# A nanobody against a halobacterial growth inhibitor

How can one binder suit a surface where acids, arginines, nonpolar side chains and exposed backbone lie side by side? This site on a growth inhibitor from Halobacteria spans both strands and loops, and any polar group that a nanobody covers there needs a partner to replace the water it loses.

Target sequence: MEPERGDVVRSHDPFKLGTEKQRPWLIVSNETHPFDGEQFLAVAVSTKQYDRSLPLRSDVWEVGGVPCESFVSPWAVHSPRREDLIAWQGRVTESFIERVIDELKRYLG

Starting nanobody: QVQLVESGGALVQPGGSLRLSCAASGFISSRHMDRWYRQAPGKEREWVAGINSVGNYTKYEDSVKGRFTISRDDARNTVYLQMNSLKPEDTAVYYCAKVEIGPRYSKTTYWGQGTQVTVSS

Predicted starting complex, target first:
């Protein structure tokens, strides 16, 4: 698949090797990534709400969704490779991805 | 070119069951959602159910929740709508659709021709 900014994609959890457990990740990188198309920046999606998590309510989805109430953790950054991405879950609205990126930027100075 | 063909529409009695199929041909990206719509005589087409391309997220219109089940069979490139406990108000032409999202949030919707479901009597 060819993921883009705003896509929610499932991938294996990078810290739970040897398991079929997957988690959703929100792609936050754009085409200026030096390895765009092969590597990406993504932030974690979790069923657990932390302070400053952003809720994935039904109104923030352009298409698709998640089966359980979920939250984006903008600080939980990972660099997935294209081959580690398993399945497309949906696309969030432009306004929501902008909120996520703004929140992430606050943690980077 | 994506083509969708619905089948399985029929005349059934209230309380009966029916399974609609939506067979797809042509290429569509994994960035799509499958949906069923229906249009009763004199009414606007309304959304009934949706399933994502992974198959792990489903959503239903309130009036069909608990009675209808959307599912997919990726090996046969087919999406189903199982309709149980049918009521006269379920009478409509049922359409399947695929909603593909592309670059810059572009959307393309592919429609089937429709299949008639009549619940009478």
């Amino acid at each position: 698949m060819e993921p883009e900014r705003g896509d929610v994609v499932r991938s294996h959890d990078p810290f739970k090797l040897g398991t079929e457990k997957q988690r959703p990740w929100l792609i936050v990188s754009n085409e200026t990534h030096p390895f765009d198309g092969e590597q990406f920046l993504a932030v974690a999606v979790s069923t657990k709400q932390y302070d400053r998590s952003l809720p994935l309510r039904s109104d923030v989805w352009e298409v698709g969704g998640v089966p359980c109430e979920s939250f984006v953790s903008p600080w939980a950054v990972h660099s997935p490779r294209r081959e580690d991405l398993i399945a497309w879950q949906g696309r969030v609205t432009e306004s929501f991805i902008e909120r996520v990126i703004d929140e992430l930027k606050r943690y980077l100075g | 070119q994506v083509q969708l063909v619905e089948s399985g529409g029929a005349l059934v009695q209230p309380g009966g069951s029916l399974r609609l199929s939506c067979a797809a041909s042509g290429f569509i990206s994994s960035r799509h959602m499958d949906r069923w719509y229906r249009q009763a005589p004199g009414k606007e087409r309304e959304w009934v159910a949706g399933i994502n391309s992974v198959g792990n997220y489903t959503k239903y219109e309130d009036s069909v929740k608990g009675r209808f089940t959307i599912s997919r069979d990726d090996a046969r490139n087919t999406v189903y709508l199982q309709m149980n406990s049918l009521k006269p108000e379920d009478t409509a032409v049922y359409y399947c659709a695929k909603v593909e999202i592309g670059p810059r949030y572009s959307k393309t919707t592919y429609w089937g021709q429709g299949t008639q479901v009549t619940v009478s009597s």

All structures here are predicted, and every binding outcome is inferred from them rather than measured. Residues are numbered sequentially along each chain, not by an antibody scheme. Each step makes one or more swaps in the template, the best design so far. Residues belong to the nanobody unless identified as the target's.

## CDR1 and the target's N-terminus

Step 1. What does Arg31Phe/Pro103Arg do to the starting design?

Prediction: The pair is predicted to boost binding greatly and becomes the template. In CDR1, Arg31 forms salt bridges with target Glu4 and Asp7 but sits near the like charge of target Arg91. Phe31 instead lies against target Met1, Glu2, Pro3, Asp7 and Trp88. In CDR3, Arg103 pairs with target Glu4, which proline only grazes, and the backbones of Gly102 and Arg104 gain hydrogen bonds to target Arg91 and Glu4, respectively. Neither swap can be credited alone.

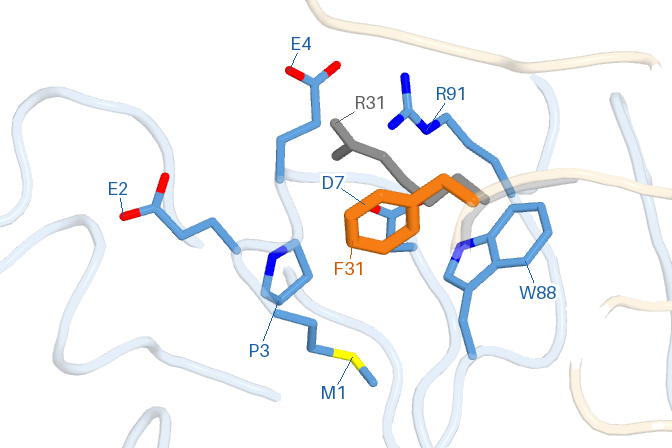
Arg31Phe, with the old side chain gray, the new one orange and target residues blue, including Glu4, Asp7 and Trp88. Only one of the repeated predictions is pictured each time, with dashes for its possible hydrogen bonds; a bond that most other predictions lack is treated as absent in the text.

Step 2. How does Phe31Lys/Val54Gly compare?

Prediction: This variant is predicted to bind more tightly and is carried forward. Lys31 keeps contact with target Met1 and Trp88 while adding a salt bridge to target Asp7 and a hydrogen bond to the backbone of target Glu2, though it returns positive charge near target Arg91. In CDR2, Gly54 gives up valine's contact with target Ala87. The gain may reflect polar pairing, a freer CDR2 backbone, or both.

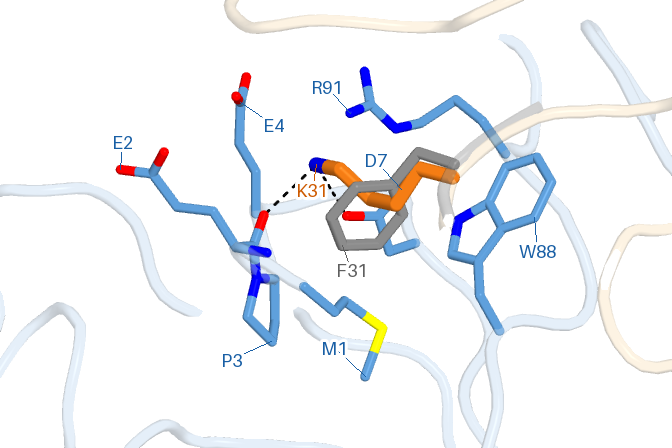
Phe31Lys among target Met1, Glu2, Asp7, Trp88 and Arg91.

Step 3. What follows from Lys31Ile/Tyr105Pro?

Prediction: The combination is computed to be highly unfavorable, and no reliable bound arrangement emerges. Isoleucine cannot reproduce lysine's salt bridge to target Asp7. Proline removes a ring that rests on target Glu62 and Arg91 through Glu94, and it also constrains the CDR3 backbone. Either change could be responsible.

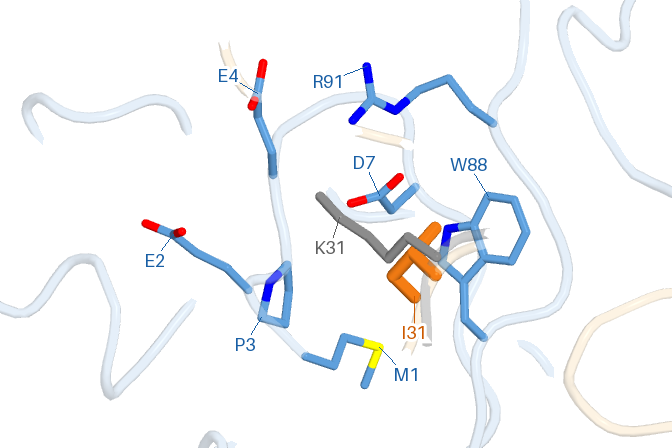
Lys31Ile overlaid on the template's pose, near target Glu2, Asp7 and Trp88.

## The target's Glu62 loop and Trp88 strand

Step 4. What is the effect of Tyr57Asp in CDR2?

Prediction: The swap is predicted to diminish binding. Tyr57 covers target Gly64, Gly65 and Val66, whereas aspartate misses target Gly64, and the hydrogen bond from the Gly102 backbone to target Arg91 also disappears. Glycines leave their backbone exposed, which probably suits a broad ring better than a small charged group.

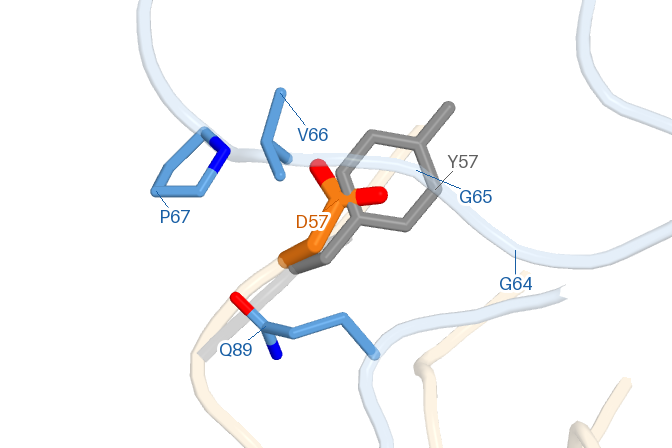
Tyr57Asp beside target Gly64, Gly65 and Val66.

Step 5. How does Lys107Met in CDR3 fare?

Prediction: It is predicted to destabilize the complex severely. Lys107 forms a salt bridge with target Glu62, and methionine offers similar length without the charge. The variant cannot be placed with confidence, but the result suggests that this template depends on a positive charge here.

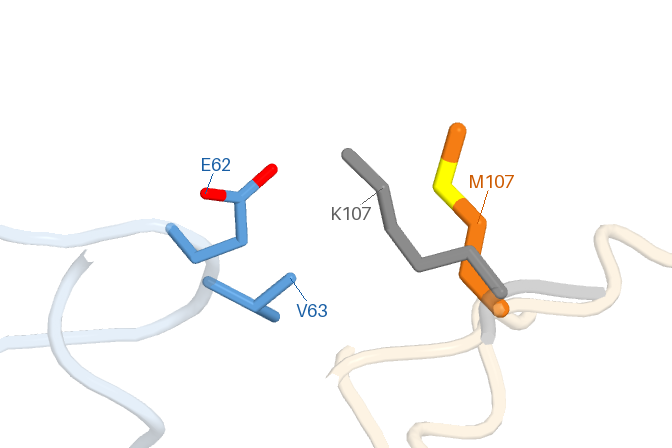
Lys107Met superimposed on the template's pose, with target Glu62 and Val63.

Step 6. What happens with Ser53Gly in CDR2?

Prediction: The variant is predicted to bind much more weakly. Both residues merely brush target Trp88. Elsewhere, Lys31 loses contact with target Met1, while Asn52 gains a hydrogen bond to the backbone of target Gln89 and Arg103 regains a salt bridge to target Glu4. These contacts do not explain so large a loss; serine may help to shape the loop.

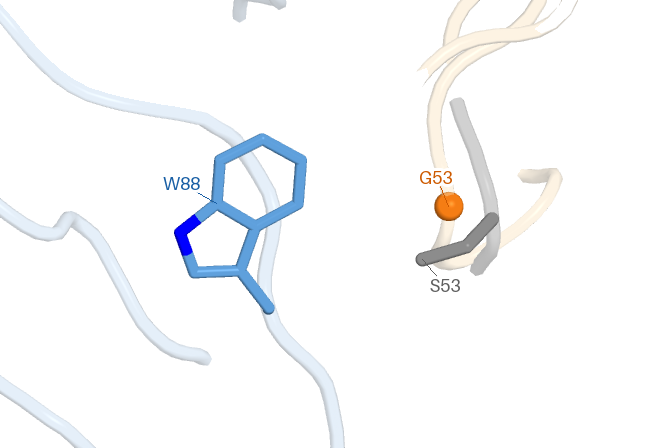
Ser53Gly next to target Trp88.

Step 7. What does Asn52Asp/Asn56Asp do in the same loop?

Prediction: Together these swaps are predicted to be strongly deleterious. Position 56 trades a hydrogen bond with target Gln89 for a salt bridge with target Arg10, while position 52 stays in only faint contact with target Gly65 and Gln89. Asp52 may carry a charge into the interface without a partner, although this pair alone cannot separate the effects.

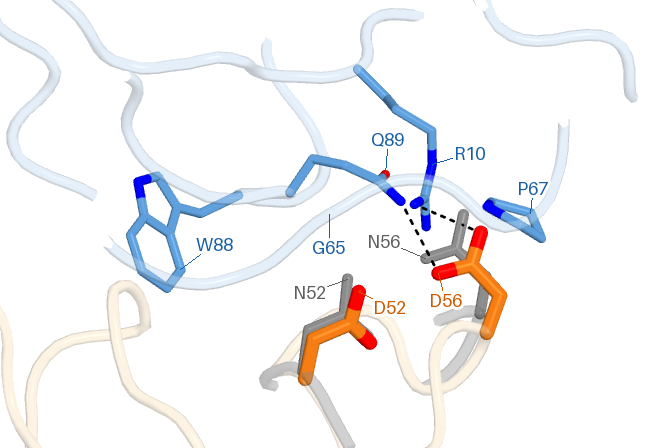
Asn52Asp/Asn56Asp with target Arg10, Gly65, Trp88 and Gln89.

Step 8. And Asn52Leu/Tyr57Asn?

Prediction: This pair is predicted to diminish binding sharply, leaving the nanobody's placement uncertain. Leucine removes a polar amide near target Gln89, and asparagine offers much less surface than tyrosine to target Gly64 through Val66. Both are plausible costs.

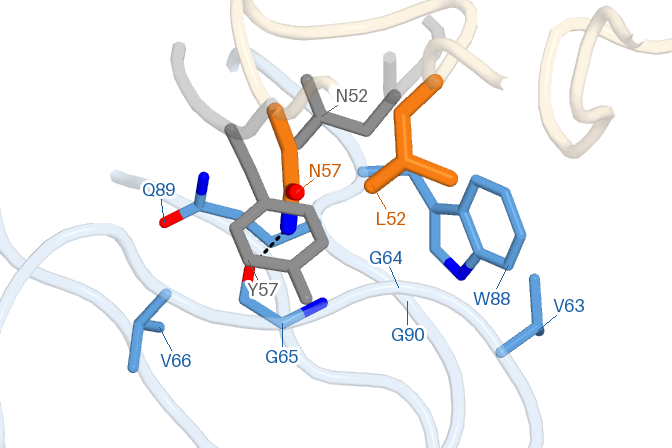
Asn52Leu/Tyr57Asn near target Gly64, Gly65, Val66 and Gln89.

## CDR3 and CDR2 across the site

Step 9. How does the complex respond to Ile101Tyr in CDR3?

Prediction: The swap is computed to be unfavorable. Isoleucine sits against target Trp88 and Arg91, and tyrosine against target Val63 and Trp88. Arg103 gains a salt bridge to target Glu4, but Lys107 loses its bridge to target Glu62, and Tyr105 leaves target Val92 and Thr93. The larger ring seems to displace other parts of CDR3.

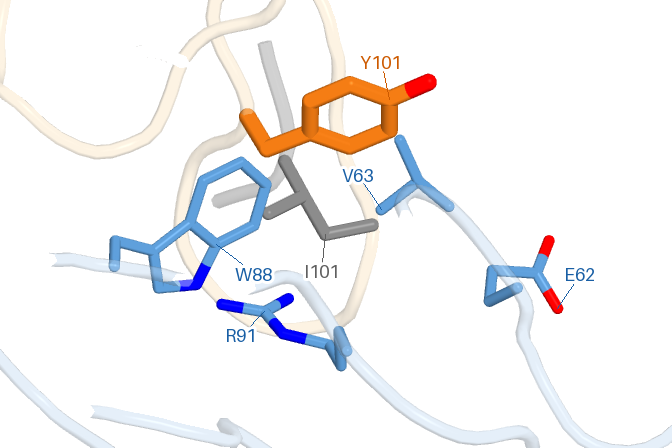
Ile101Tyr among target Glu62, Val63, Trp88 and Arg91.

Step 10. What comes of Asn56Asp/Tyr105Pro?

Prediction: The variant is predicted to bind far more weakly, and it has no dependable modelled pose. The swaps alter the amide that bonds to target Gln89 and remove the tyrosine that bonds to the backbone of target Val92. Pro105 also appears in step 3, which casts suspicion on it without isolating it.

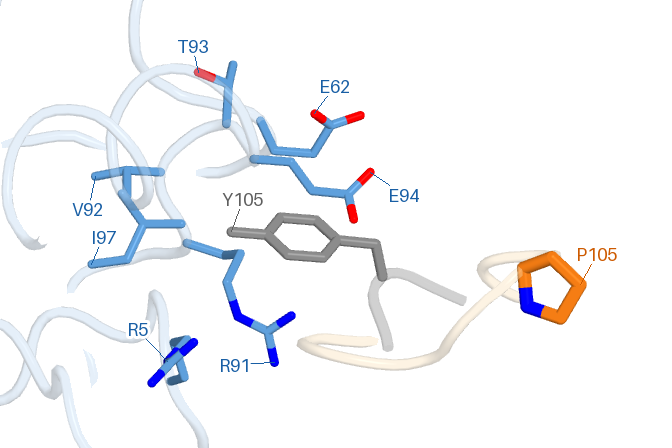
Tyr105Pro overlaid on the template's pose, beside target Glu62 and Arg91 through Glu94.

Step 11. What does Arg104Lys change in CDR3?

Prediction: It is predicted to be neutral, so the template keeps arginine. Either residue forms a hydrogen bond to target Glu4 through its backbone, which is probably why one long, positive side chain can stand in for the other.

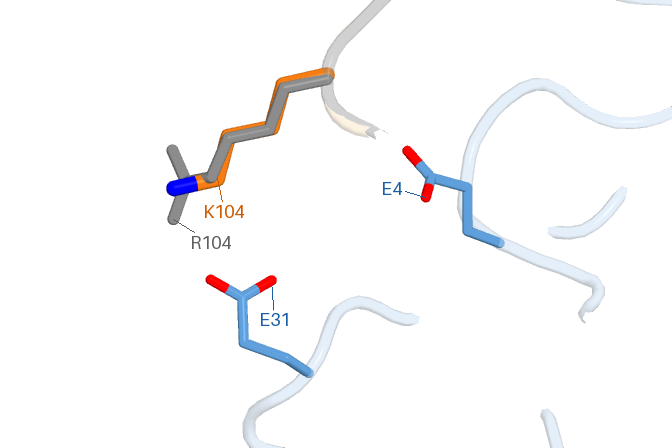
Arg104Lys with target Glu4 and Glu31.

Step 12. How does Ser53Lys fare in CDR2?

Prediction: Lysine here is predicted to be highly deleterious. Serine's light touch on target Trp88 gives way to no lasting contact, too small a difference to explain the result. Since both glycine and lysine fare badly, the loop may need serine's particular size and hydroxyl group.

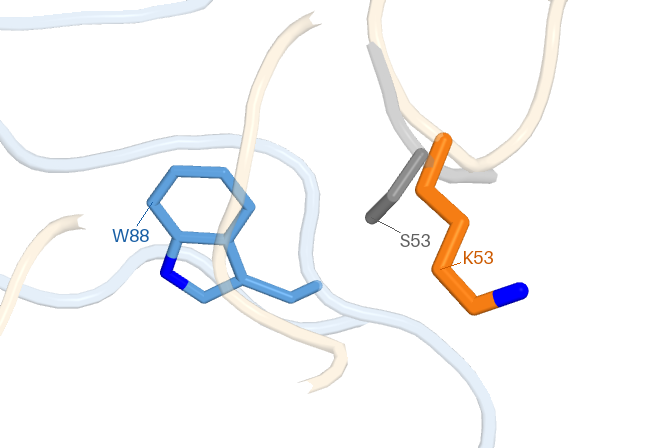
Ser53Lys and target Trp88.

Step 13. What does Asn56Asp do by itself?

Prediction: Binding is predicted to be essentially unchanged, and Asn56 stays. Aspartate retains the hydrogen bond to target Gln89 and adds a salt bridge to target Arg10, whose benefit may be offset by the cost of stripping water from the charges. This points toward Asn52Asp in step 7 and Tyr105Pro in step 10 as the likelier liabilities, though swaps need not act independently.

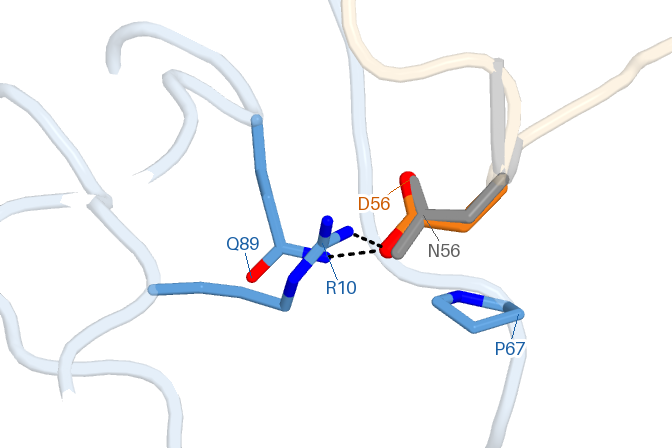
Asn56Asp beside target Arg10, Pro67 and Gln89.

Step 14. What is the result of Ser53Asp/Tyr57Gly?

Prediction: These swaps are predicted to destabilize the complex greatly, with no trustworthy pose to inspect. Aspartate brings charge to a position near target Trp88, and glycine removes the ring covering target Gly64 through Val66. Both positions are sensitive to single swaps, so both may contribute.

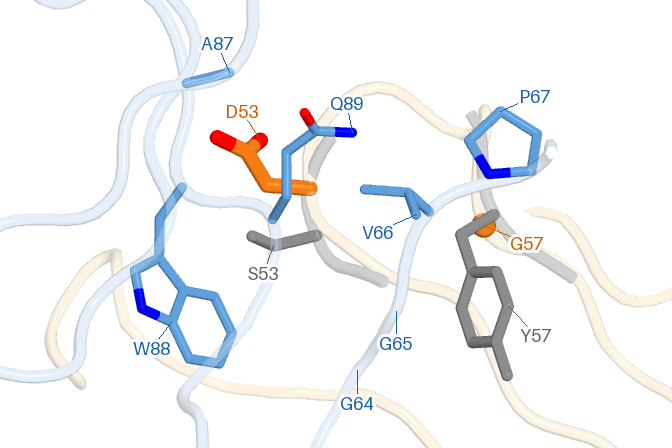
Ser53Asp/Tyr57Gly with target Gly64 through Pro67 and Trp88.

Step 15. How does Tyr57Leu compare with the template?

Prediction: The leucine variant is predicted to bind more weakly. It still meets target Gly64, Gly65 and Val66 and even reaches target Pro67, so lost partners are not the explanation. As with aspartate, the likely issue is shape: a flat ring may lie against exposed backbone better than a branched chain does.

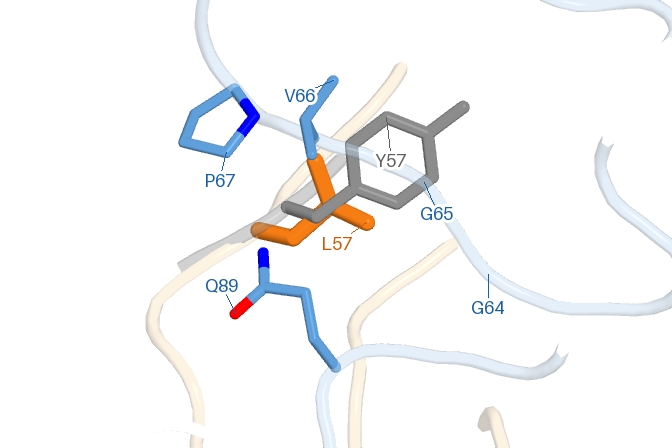
Tyr57Leu along target Gly64, Gly65, Val66 and Pro67.

## CDR1 and CDR3 around target Glu4 and Trp88

Step 16. What happens with Lys31Phe/Arg103Ser?

Prediction: The pair is computed to be very unfavorable, and its binding geometry is unresolved. It removes the salt bridge from Lys31 to target Asp7 and the arginine that rests on target Glu4. Step 1 accommodates Phe31 alongside Arg103, so the trouble may be losing Arg103, or losing both positive charges beside this acidic stretch.

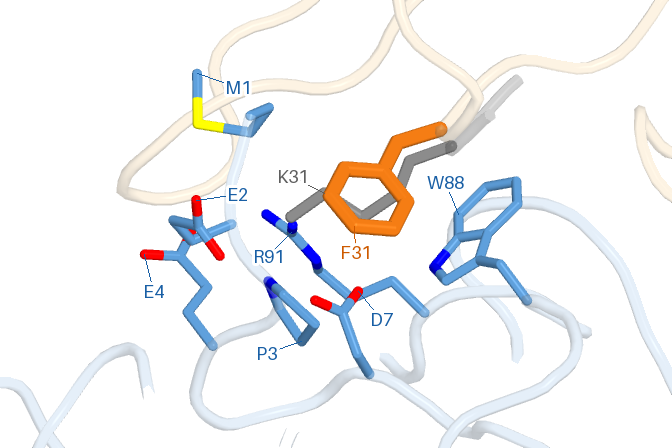
Lys31Phe among target Glu2, Glu4, Asp7 and Trp88.

Step 17. What is the effect of Tyr105Gly?

Prediction: The swap is predicted to be beneficial, and this variant becomes the template. Tyrosine's contacts with target Glu62 and Arg91 through Glu94 vanish, and the Gly105 backbone instead forms a hydrogen bond to target Glu4. Met33 gains contact with target Trp88, Ile101 shifts from target Arg91 to target Val63, and Asn52 bonds to the backbone of target Gln89. Meanwhile, Gly102 loses its bond to target Arg91, and Lys107 its salt bridge to target Glu62. Glycine may let CDR3 settle into a better overall fit, a freedom that proline would deny.

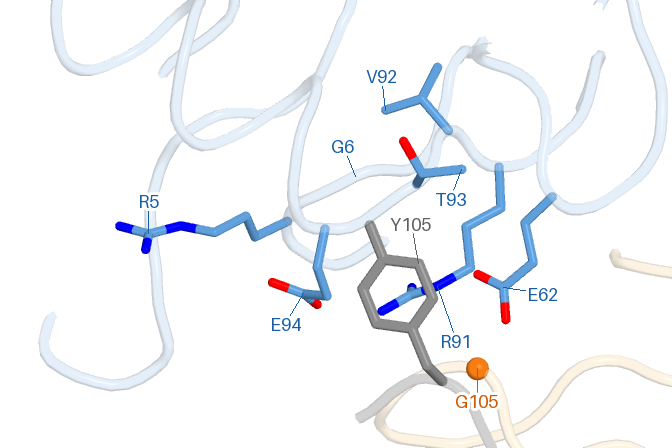
Tyr105Gly beside target Glu62 and Arg91 through Glu94.

Step 18. What does His32Leu do in CDR1?

Prediction: It is predicted to diminish binding drastically, and no convincing pose results. His32 makes only glancing contact with target Trp88, so direct interactions do not account for the loss. Histidine may instead support the loop that presents Lys31 and Met33.

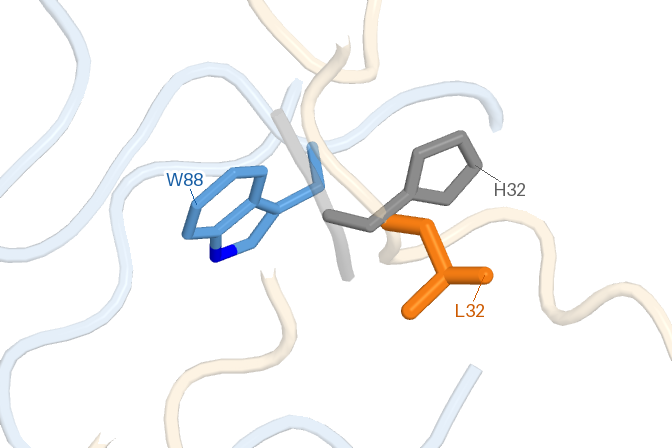
His32Leu laid onto the template's pose, near target Trp88.

## The whole interface

The best design is the one from step 17, which differs from the start by Arg31Lys/Val54Gly/Pro103Arg/Tyr105Gly. It is predicted to bind far more tightly than the start, with moderate confidence in the modelled interface.

Final nanobody: QVQLVESGGALVQPGGSLRLSCAASGFISSKHMDRWYRQAPGKEREWVAGINSGGNYTKYEDSVKGRFTISRDDARNTVYLQMNSLKPEDTAVYYCAKVEIGRRGSKTTYWGQGTQVTVSS

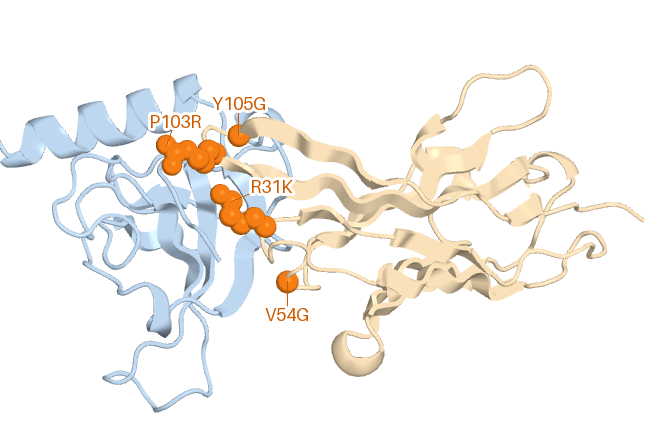
The final complex, with the target pale blue, the binder pale orange and side chains that differ from the start as orange spheres.

The predictions favor positive side chains facing the target's acidic N-terminus: Lys31, which reaches target Asp7 and the backbone of target Glu2, and Arg103, although neither is tested alone. They favor nonpolar Met33 and Ile101 against target Val63 and Trp88, and a flat aromatic ring at 57 over target Gly64 through Val66. Asn52 and Asn56 supply hydrogen bonds to target Gln89, with aspartate tolerated at 56. CDR3 holds target Glu4 through its backbone, with glycine preferred at 105 and either arginine or lysine acceptable at 104.

The predictions argue against a bulky ring at 101, replacing Tyr57 and, less directly, proline at 105 or aspartate at 52. They also favor keeping Lys107, though its salt bridge is absent from the final model. Finally, His32 and Ser53 are best left in place: they scarcely meet the target, yet every replacement tried is predicted to weaken binding greatly.